Mutations in a nanobody designed against Ignicoccus hospitalis nicotinamide-nucleotide adenylyltransferase

Target sequence: MRALFPGRFQPFHKGHLAVVKWSLERVDELVIVVGSAQESHTLQNPMTAGERVLAIRRALEDEGIDLRKVYIIPVPDILMNSAWVAHVRTYVPPFEAVVTRNPLVKVLFEEAGYEVLEPPPFGREKYVATNIRALMALGDPKWEEMVPRAVAEIIKELGIIRRMRELSKRD

Starting nanobody (VHH) sequence: EVQLVESGGGQVETGGSLRLSCQASGSVSSILREAWFRQRPGKEREFVATINLVEGEITYGSSVKGRFTISRDNAKSTVYLQMNSLKPEDTAVYYCYAKQRGGKSWGQGTQVTVSS

Backbone model:
Amino acid sequence: MRALFPGRFQPFHKGHLAVVKWSLERVDELVIVVGSAQESHTLQNPMTAGERVLAIRRALEDEGIDLRKVYIIPVPDILMNSAWVAHVRTYVPPFEAVVTRNPLVKVLFEEAGYEVLEPPPFGREKYVATNIRALMALGDPKWEEMVPRAVAEIIKELGIIRRMRELSKRD
Amino acid sequence: EVQLVESGGGQVETGGSLRLSCQASGSVSSILREAWFRQRPGKEREFVATINLVEGEITYGSSVKGRFTISRDNAKSTVYLQMNSLKPEDTAVYYCYAKQRGGKSWGQGTQVTVSS
């Protein structure tokens, strides 16, 4: 059984990692769909899709997750929600389920005949992505506590913090 | 609101074949997806095969791919599982499953026993 796990992963955080582990206890393979793959170099989407793929892969390796069970596939956005399931199907191998708590994703995939696997809220979901990016933009190292160690290392190595600070300058 | 009744289980020798049927009744027009699952002795229920009635897709569990075939007779609202080249490890209770708007339905299961 194969499931999709869609998200922006800007950045991949400890809550996301918990969902990956939870999912792999319930399915044979997981496809991590890196959404908004066309977005980068903004305060809301600081990392490219390739940078996000690298960070995710390193986090899963560091956690000892069998990468033979995981695909990491970037998928760009489209404008029409009603076409989104068909759009995703173009990029990913055949699947039976989606892992999500997002009501729109849930409705779209259920209507298309897929199972929905709804994970528990690992941590405080709302405070994770938006708070992490706010701390990164401020240069506050507390963001490092909210992501896997490998993700923090990749973010620092790639100069993502400096990128965000340059993007926040008002000229 | 959807009831599922399996049939066709039984005992067969290794290398044999068996065909399971699952007839749906009630609100059958609401069915979005049908599937077969199985529970082997001492194991959790596992995915066998599915047909997505909305997207038209068929997928199989890796342990049965190439040996089992799912099909559907839409007029009879009946889904089938043709099981070929059966092995002792295919011994299980086989469950029919339907996903519909507002819910899920399971059959009671039918026993398949593959002897050596």

The site on the target comprises helical residues R89 and E110 to A112, strand residue E115, and loop residues M1, P94 to E96, G113 and Y114. Both chains are numbered sequentially, without an antibody scheme. All structures and binding changes are computed, reflecting a prediction model's assessment of each interface, and none is measured.

In the starting binder, R33 (CDR1) and Y97 and K104 (CDR3) converge on target E115, while K99 pairs with target E110. In CDR2, N52 and V54 meet target A112, E55 and E57 pair with target R89, and T59 hydrogen-bonds to target E96. Each mutant is compared with its parent, the best design up to that point.

Next to the parent, the K99->L, G103->A mutant is predicted to bind about equally well. Leucine gives up the salt bridge to target E110 and only grazes the target, while neither residue at CDR3 position 103 makes steady contact. The salt bridge therefore seems dispensable. The parent is unchanged.

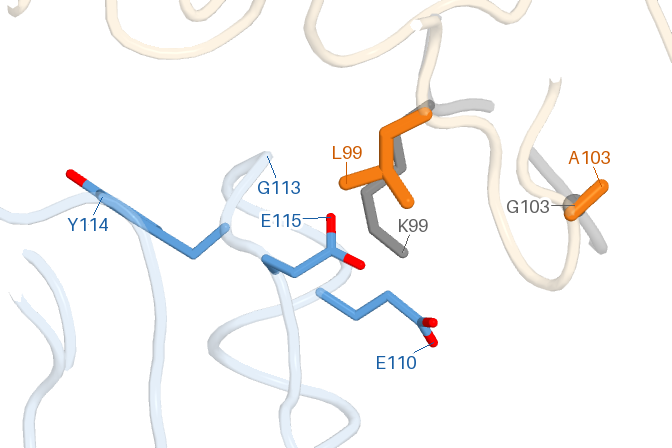
K99->L and G103->A near target E110 and G113 to E115, with old side chains gray, new ones orange and target residues blue. Here and below, any dashes link polar atoms that lie close in one sampled model; the description keeps to bonds found in a majority of the models.

L32->K with E55->V is predicted to strengthen binding. In CDR1, K32 rests against target G113, which leucine only brushed. V55 still packs against target R89 but loses the salt bridge and the contacts with A112 and Y114; binder K99 also releases target E110. Removing a carboxylate and adding an amine may suit this glutamate-rich site. This mutant becomes the parent.

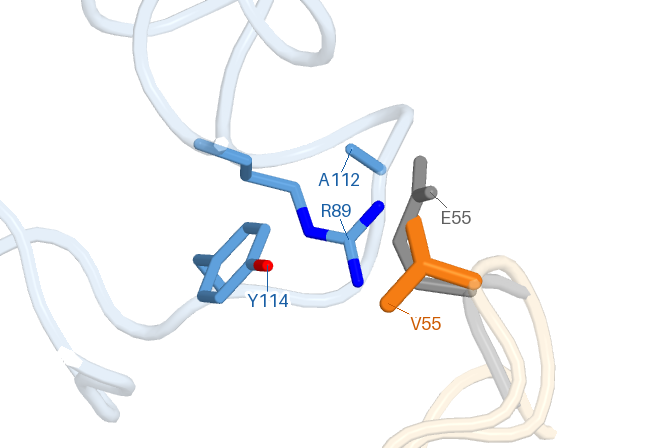
E55->V near target R89, A112 and Y114.

Per the model, R33->G with K104->F probably lowers affinity sharply, and the binder can no longer be placed reliably. Both original residues form salt bridges with target E115, and R33 also hydrogen-bonds to the target G113 backbone. Neither new side chain can stand in. The parent is kept.

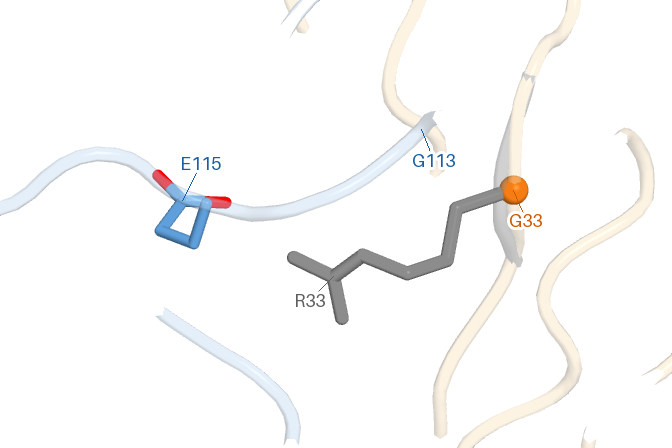
R33->G, laid onto the parent's pose, near target G113 and E115.

Compared with the parent, the R33->M, T50->V mutant is predicted to bind far worse, with no dependable binding mode. Methionine is long and flexible but lacks arginine's charge and hydrogen-bond donors. CDR2 residue T50 only grazes target E96, so R33 is the likelier cause. Both mutations are discarded.

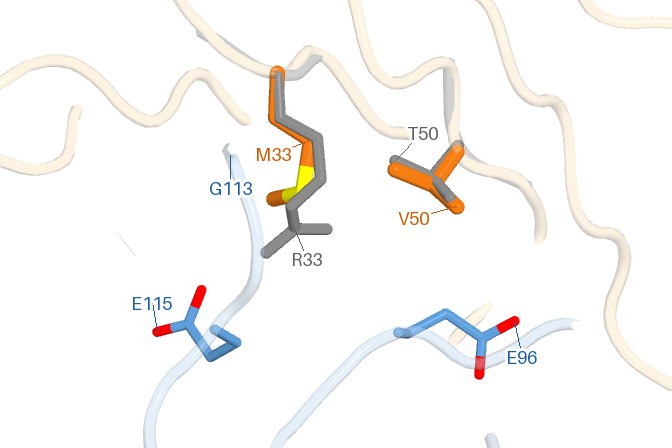
R33->M and T50->V, laid onto the parent's pose, near target E96, G113 and E115.

T59->R with K104->Y is expected to weaken binding greatly. R59 replaces a hydrogen bond to target E96 with a salt bridge, but also presses against the like-charged target R2, and framework F47 loses contact with E96. Y104 abandons the salt bridge to target E115. These costs apparently outweigh the new ion pair, and the parent stands.

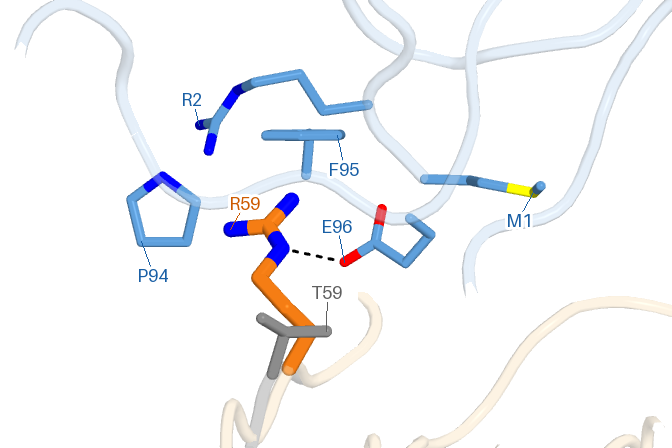
T59->R near target M1, R2 and P94 to E96.

In the model, V54->G with V55->G probably reduces affinity greatly, leaving the binder's position uncertain. The valines pack against target A112 and R89, respectively. Adjacent glycines remove that nonpolar surface and may also loosen CDR2. Neither is retained.

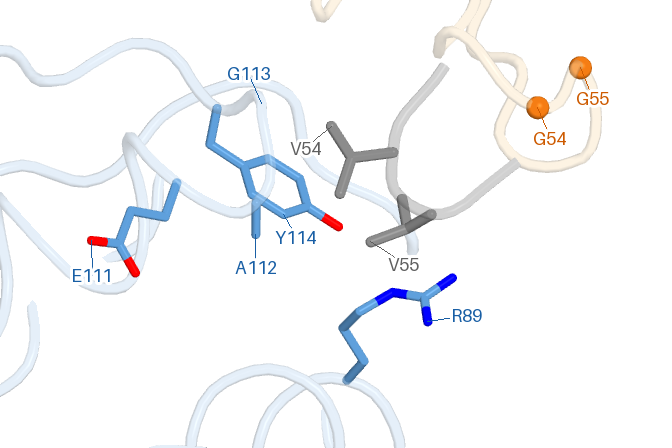
V54->G and V55->G, laid onto the parent's pose, near target R89 and E111 to Y114.

Relative to the parent, the N52->Y, T59->R mutant is predicted to bind far worse and finds no reliable orientation. N52 lies against target G113 and hydrogen-bonds to the A112 backbone, a close fit that an aromatic ring is unlikely to reproduce. The threonine that bonds to target E96 is also gone. The parent is kept.

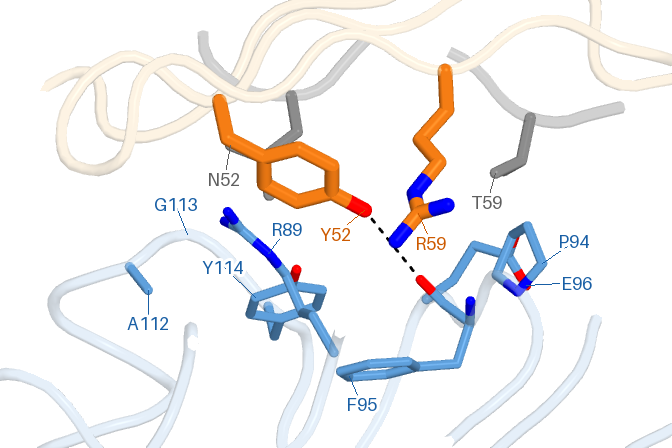
N52->Y and T59->R near target R89, P94 to E96 and A112 to Y114.

K32->R with T50->Y is predicted to weaken binding severely, and no trustworthy complex emerges. Arginine preserves the charge beside target G113, whereas tyrosine adds considerable bulk near target E96. Crowding is plausible, but the contacts do not establish a cause. Both mutations are dropped.

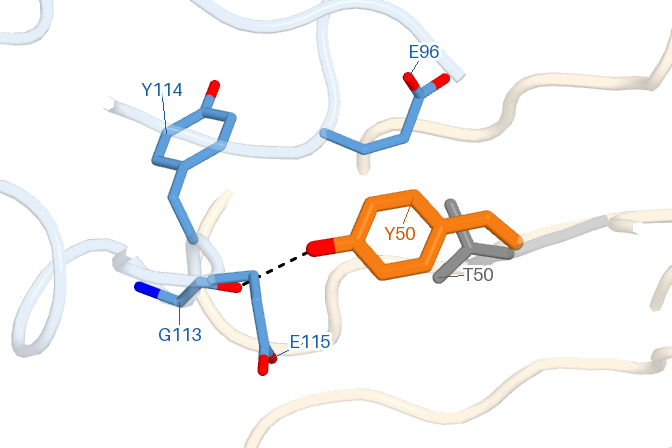
T50->Y near target E96 and G113 to E115.

According to the model, T59->Y with K99->F probably lowers affinity substantially. Y59 loses the hydrogen bond to target E96 and merely skims M1, R2, E29 and P94. F99 packs against target E110, G113 and E115 in place of lysine's contacts with Y114 and E115, putting a large nonpolar ring among carboxylates. The parent is unchanged.

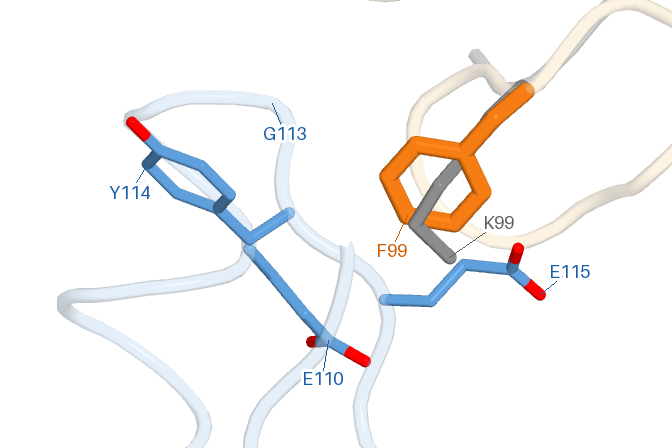
K99->F near target E110 and G113 to E115.

Next to the parent, the Y97->R, K99->L mutant is predicted to bind better. R97 turns a hydrogen bond to target E115 into a salt bridge, while binder R33 relinquishes its own. L99 and K104 pack against E115, and binder N52 gains a hydrogen bond to the target G113 backbone. Because K99->L appeared in a roughly neutral pair earlier, R97 is the likelier contributor, although it is not tested alone. This mutant becomes the parent.

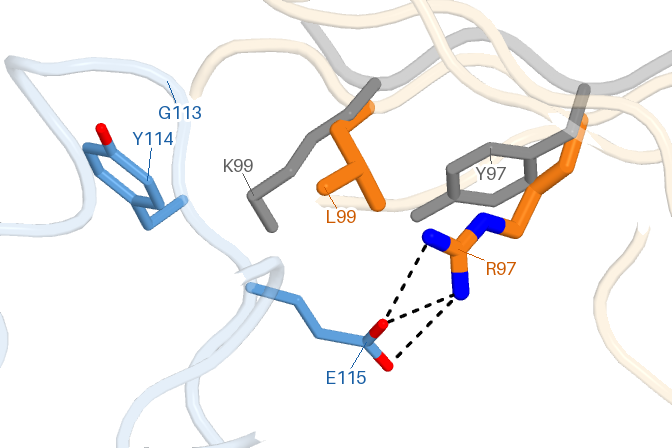
K99->L and Y97->R near target G113, Y114 and E115.

K32->S with N52->K is expected to weaken binding greatly, with no credible docked arrangement. Serine may be too short to reach target G113, and lysine is a poor substitute for the compact amide that bonds to the A112 and G113 backbone. Positive charge evidently does not help everywhere on this acidic site. The parent stands.

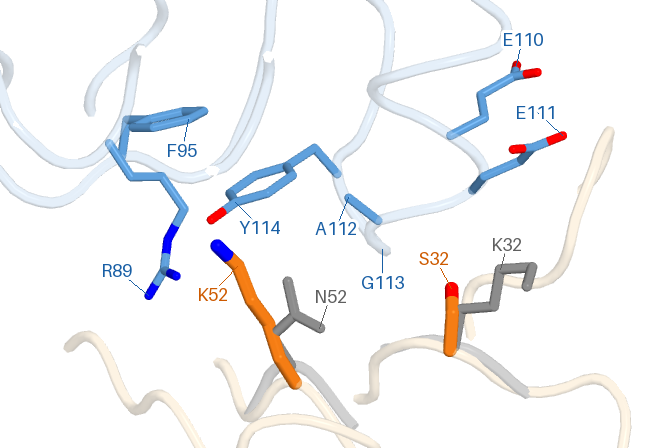
N52->K and K32->S, laid onto the parent's pose, near target R89, F95 and E110 to Y114.

Per the model, N52->Y with K104->N probably lowers affinity steeply, and the binding mode is again unresolved. Tyrosine replaces the asparagine fitted to the target backbone, while the short, neutral N104 cannot keep lysine's salt bridge to target E115. Either loss could matter, and neither mutation is retained.

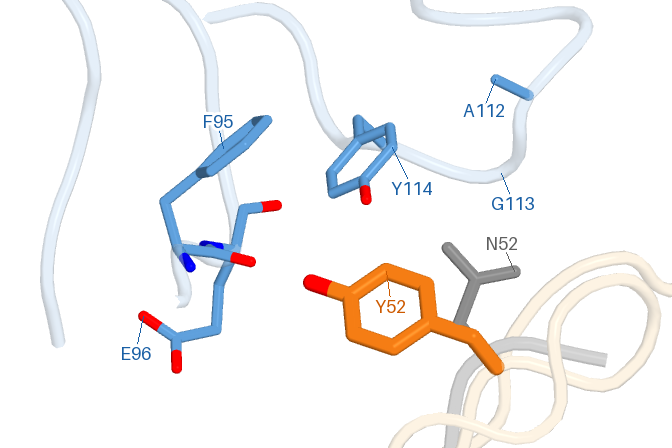
N52->Y, laid onto the parent's pose, near target F95, E96 and A112 to Y114.

Against the parent, the V55->E, L99->F mutant is predicted to bind far worse and lacks a settled orientation. Glutamate restores a negative charge where valine packs against target R89. Phenylalanine may be too bulky for the place leucine occupies beside target E115. The parent is kept.

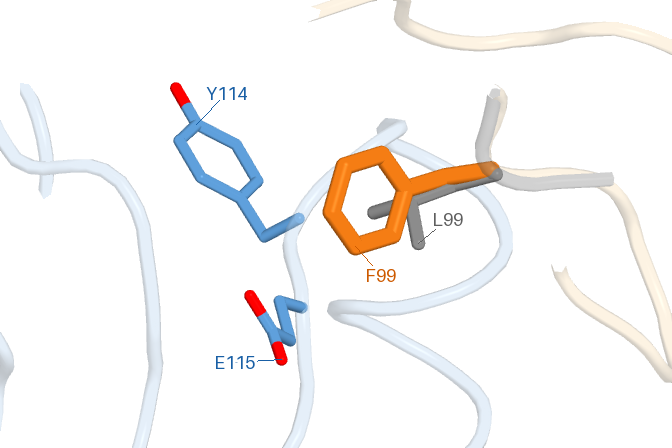
L99->F, laid onto the parent's pose, near target Y114 and E115.

K32->L with V55->E is predicted to weaken binding, though less drastically. E55 regains its salt bridge to target R89 and its contact with Y114, but L32 only brushes the target, and binder N52 loses its hydrogen bond to the G113 backbone. This reversion supports K32 and V55 as a pair without separating their contributions, and both stay in the parent.

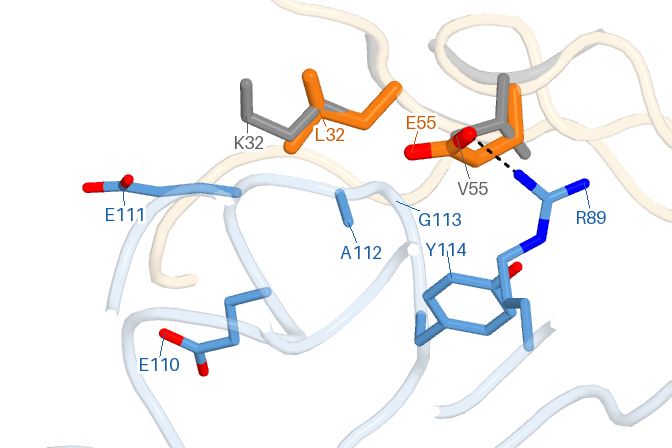
V55->E and K32->L near target R89 and E110 to Y114.

In the model, R97->I with L99->V probably reduces affinity greatly. Neither shorter, branched side chain keeps steady contact with the target, so target E115 loses both the salt bridge from R97 and the packing from L99. CDR3 seems to need reach here. Both mutations are discarded.

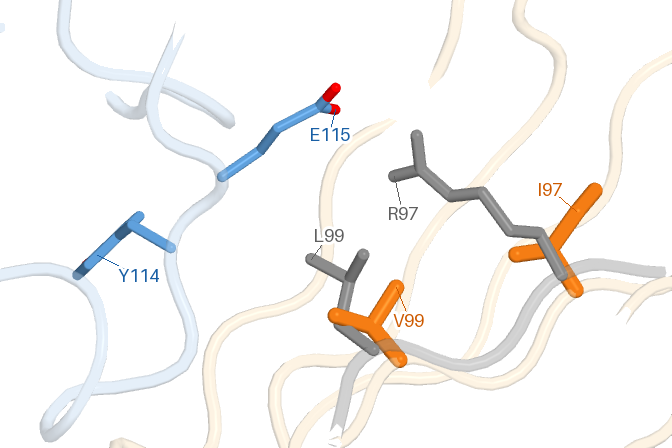
L99->V and R97->I near target Y114 and E115.

Compared with the parent, the R33->F, V54->A mutant is predicted to bind far worse and cannot be positioned with confidence. In this parent R33 no longer pairs with target E115, so its hydrogen bond to the G113 backbone may matter in itself. Alanine, however, also offers less surface to target A112. The parent is unchanged.

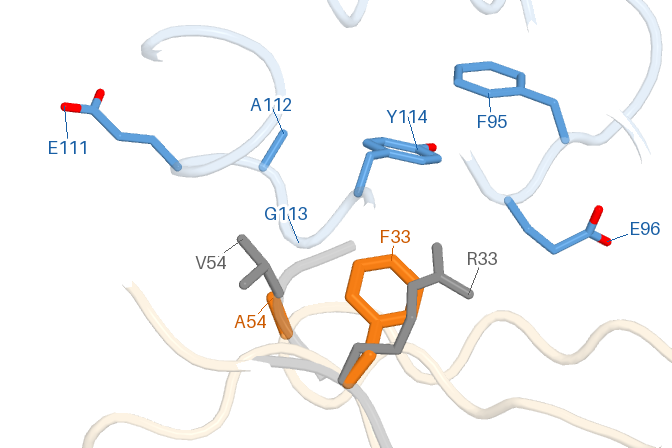
R33->F and V54->A, laid onto the parent's pose, near target F95, E96 and E111 to Y114.

N52->L with E57->V is expected to weaken binding severely, leaving no reliable complex. Leucine is close to asparagine in size, but its side chain cannot hydrogen-bond to the target backbone. Valine can maintain neither the salt bridge from E57 to target R89 nor its hydrogen bond to Y114. The parent is kept.

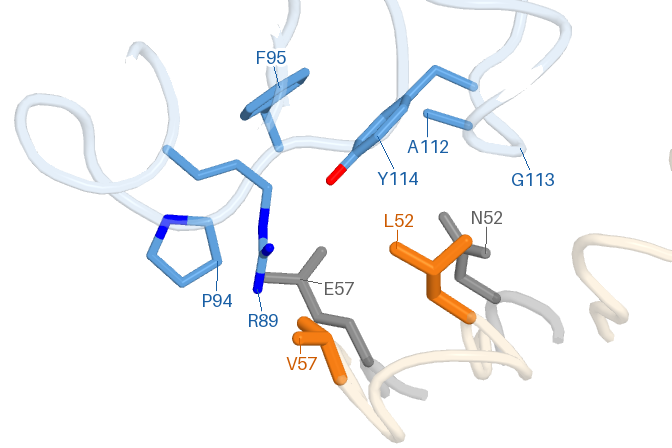
N52->L and E57->V near target R89, P94, F95 and A112 to Y114.

The best design overall carries L32->K, E55->V, Y97->R and K99->L. It is predicted to bind far better than the starting nanobody, and its interface is modelled with confidence.

Final sequence: EVQLVESGGGQVETGGSLRLSCQASGSVSSIKREAWFRQRPGKEREFVATINLVVGEITYGSSVKGRFTISRDNAKSTVYLQMNSLKPEDTAVYYCRALQRGGKSWGQGTQVTVSS

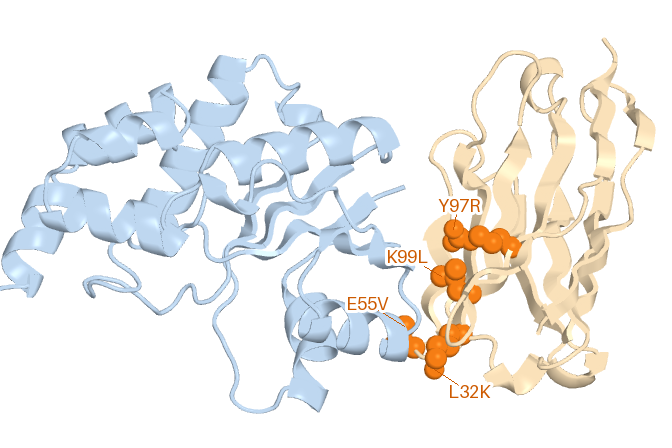
The final complex, with the target pale blue, the binder pale orange and the side chains that differ from the start as orange spheres.

The predictions favor a binder that grips the target from A112 to E115. The exposed backbone of A112 and G113 suits the hydrogen-bonding binder residues N52 and R33, with K32 and V54 packed alongside. Target E115 suits long, positive side chains at binder positions 97 and 104, with leucine beside them at 99. Target R89 is best met by binder E57 and a nonpolar V55, and target E96 by the small, polar T59, while framework F47 covers target M1 and E96.

The predictions disfavor replacing binder R33, N52 or K104, adding bulk at 50 or 59, trimming the valines at 54 and 55, and placing phenylalanine at 99. An extra salt bridge is no guarantee of improvement, as the mutants carrying R59 or a restored E55 illustrate. Because every mutant changes two positions, each single-residue preference remains an inference.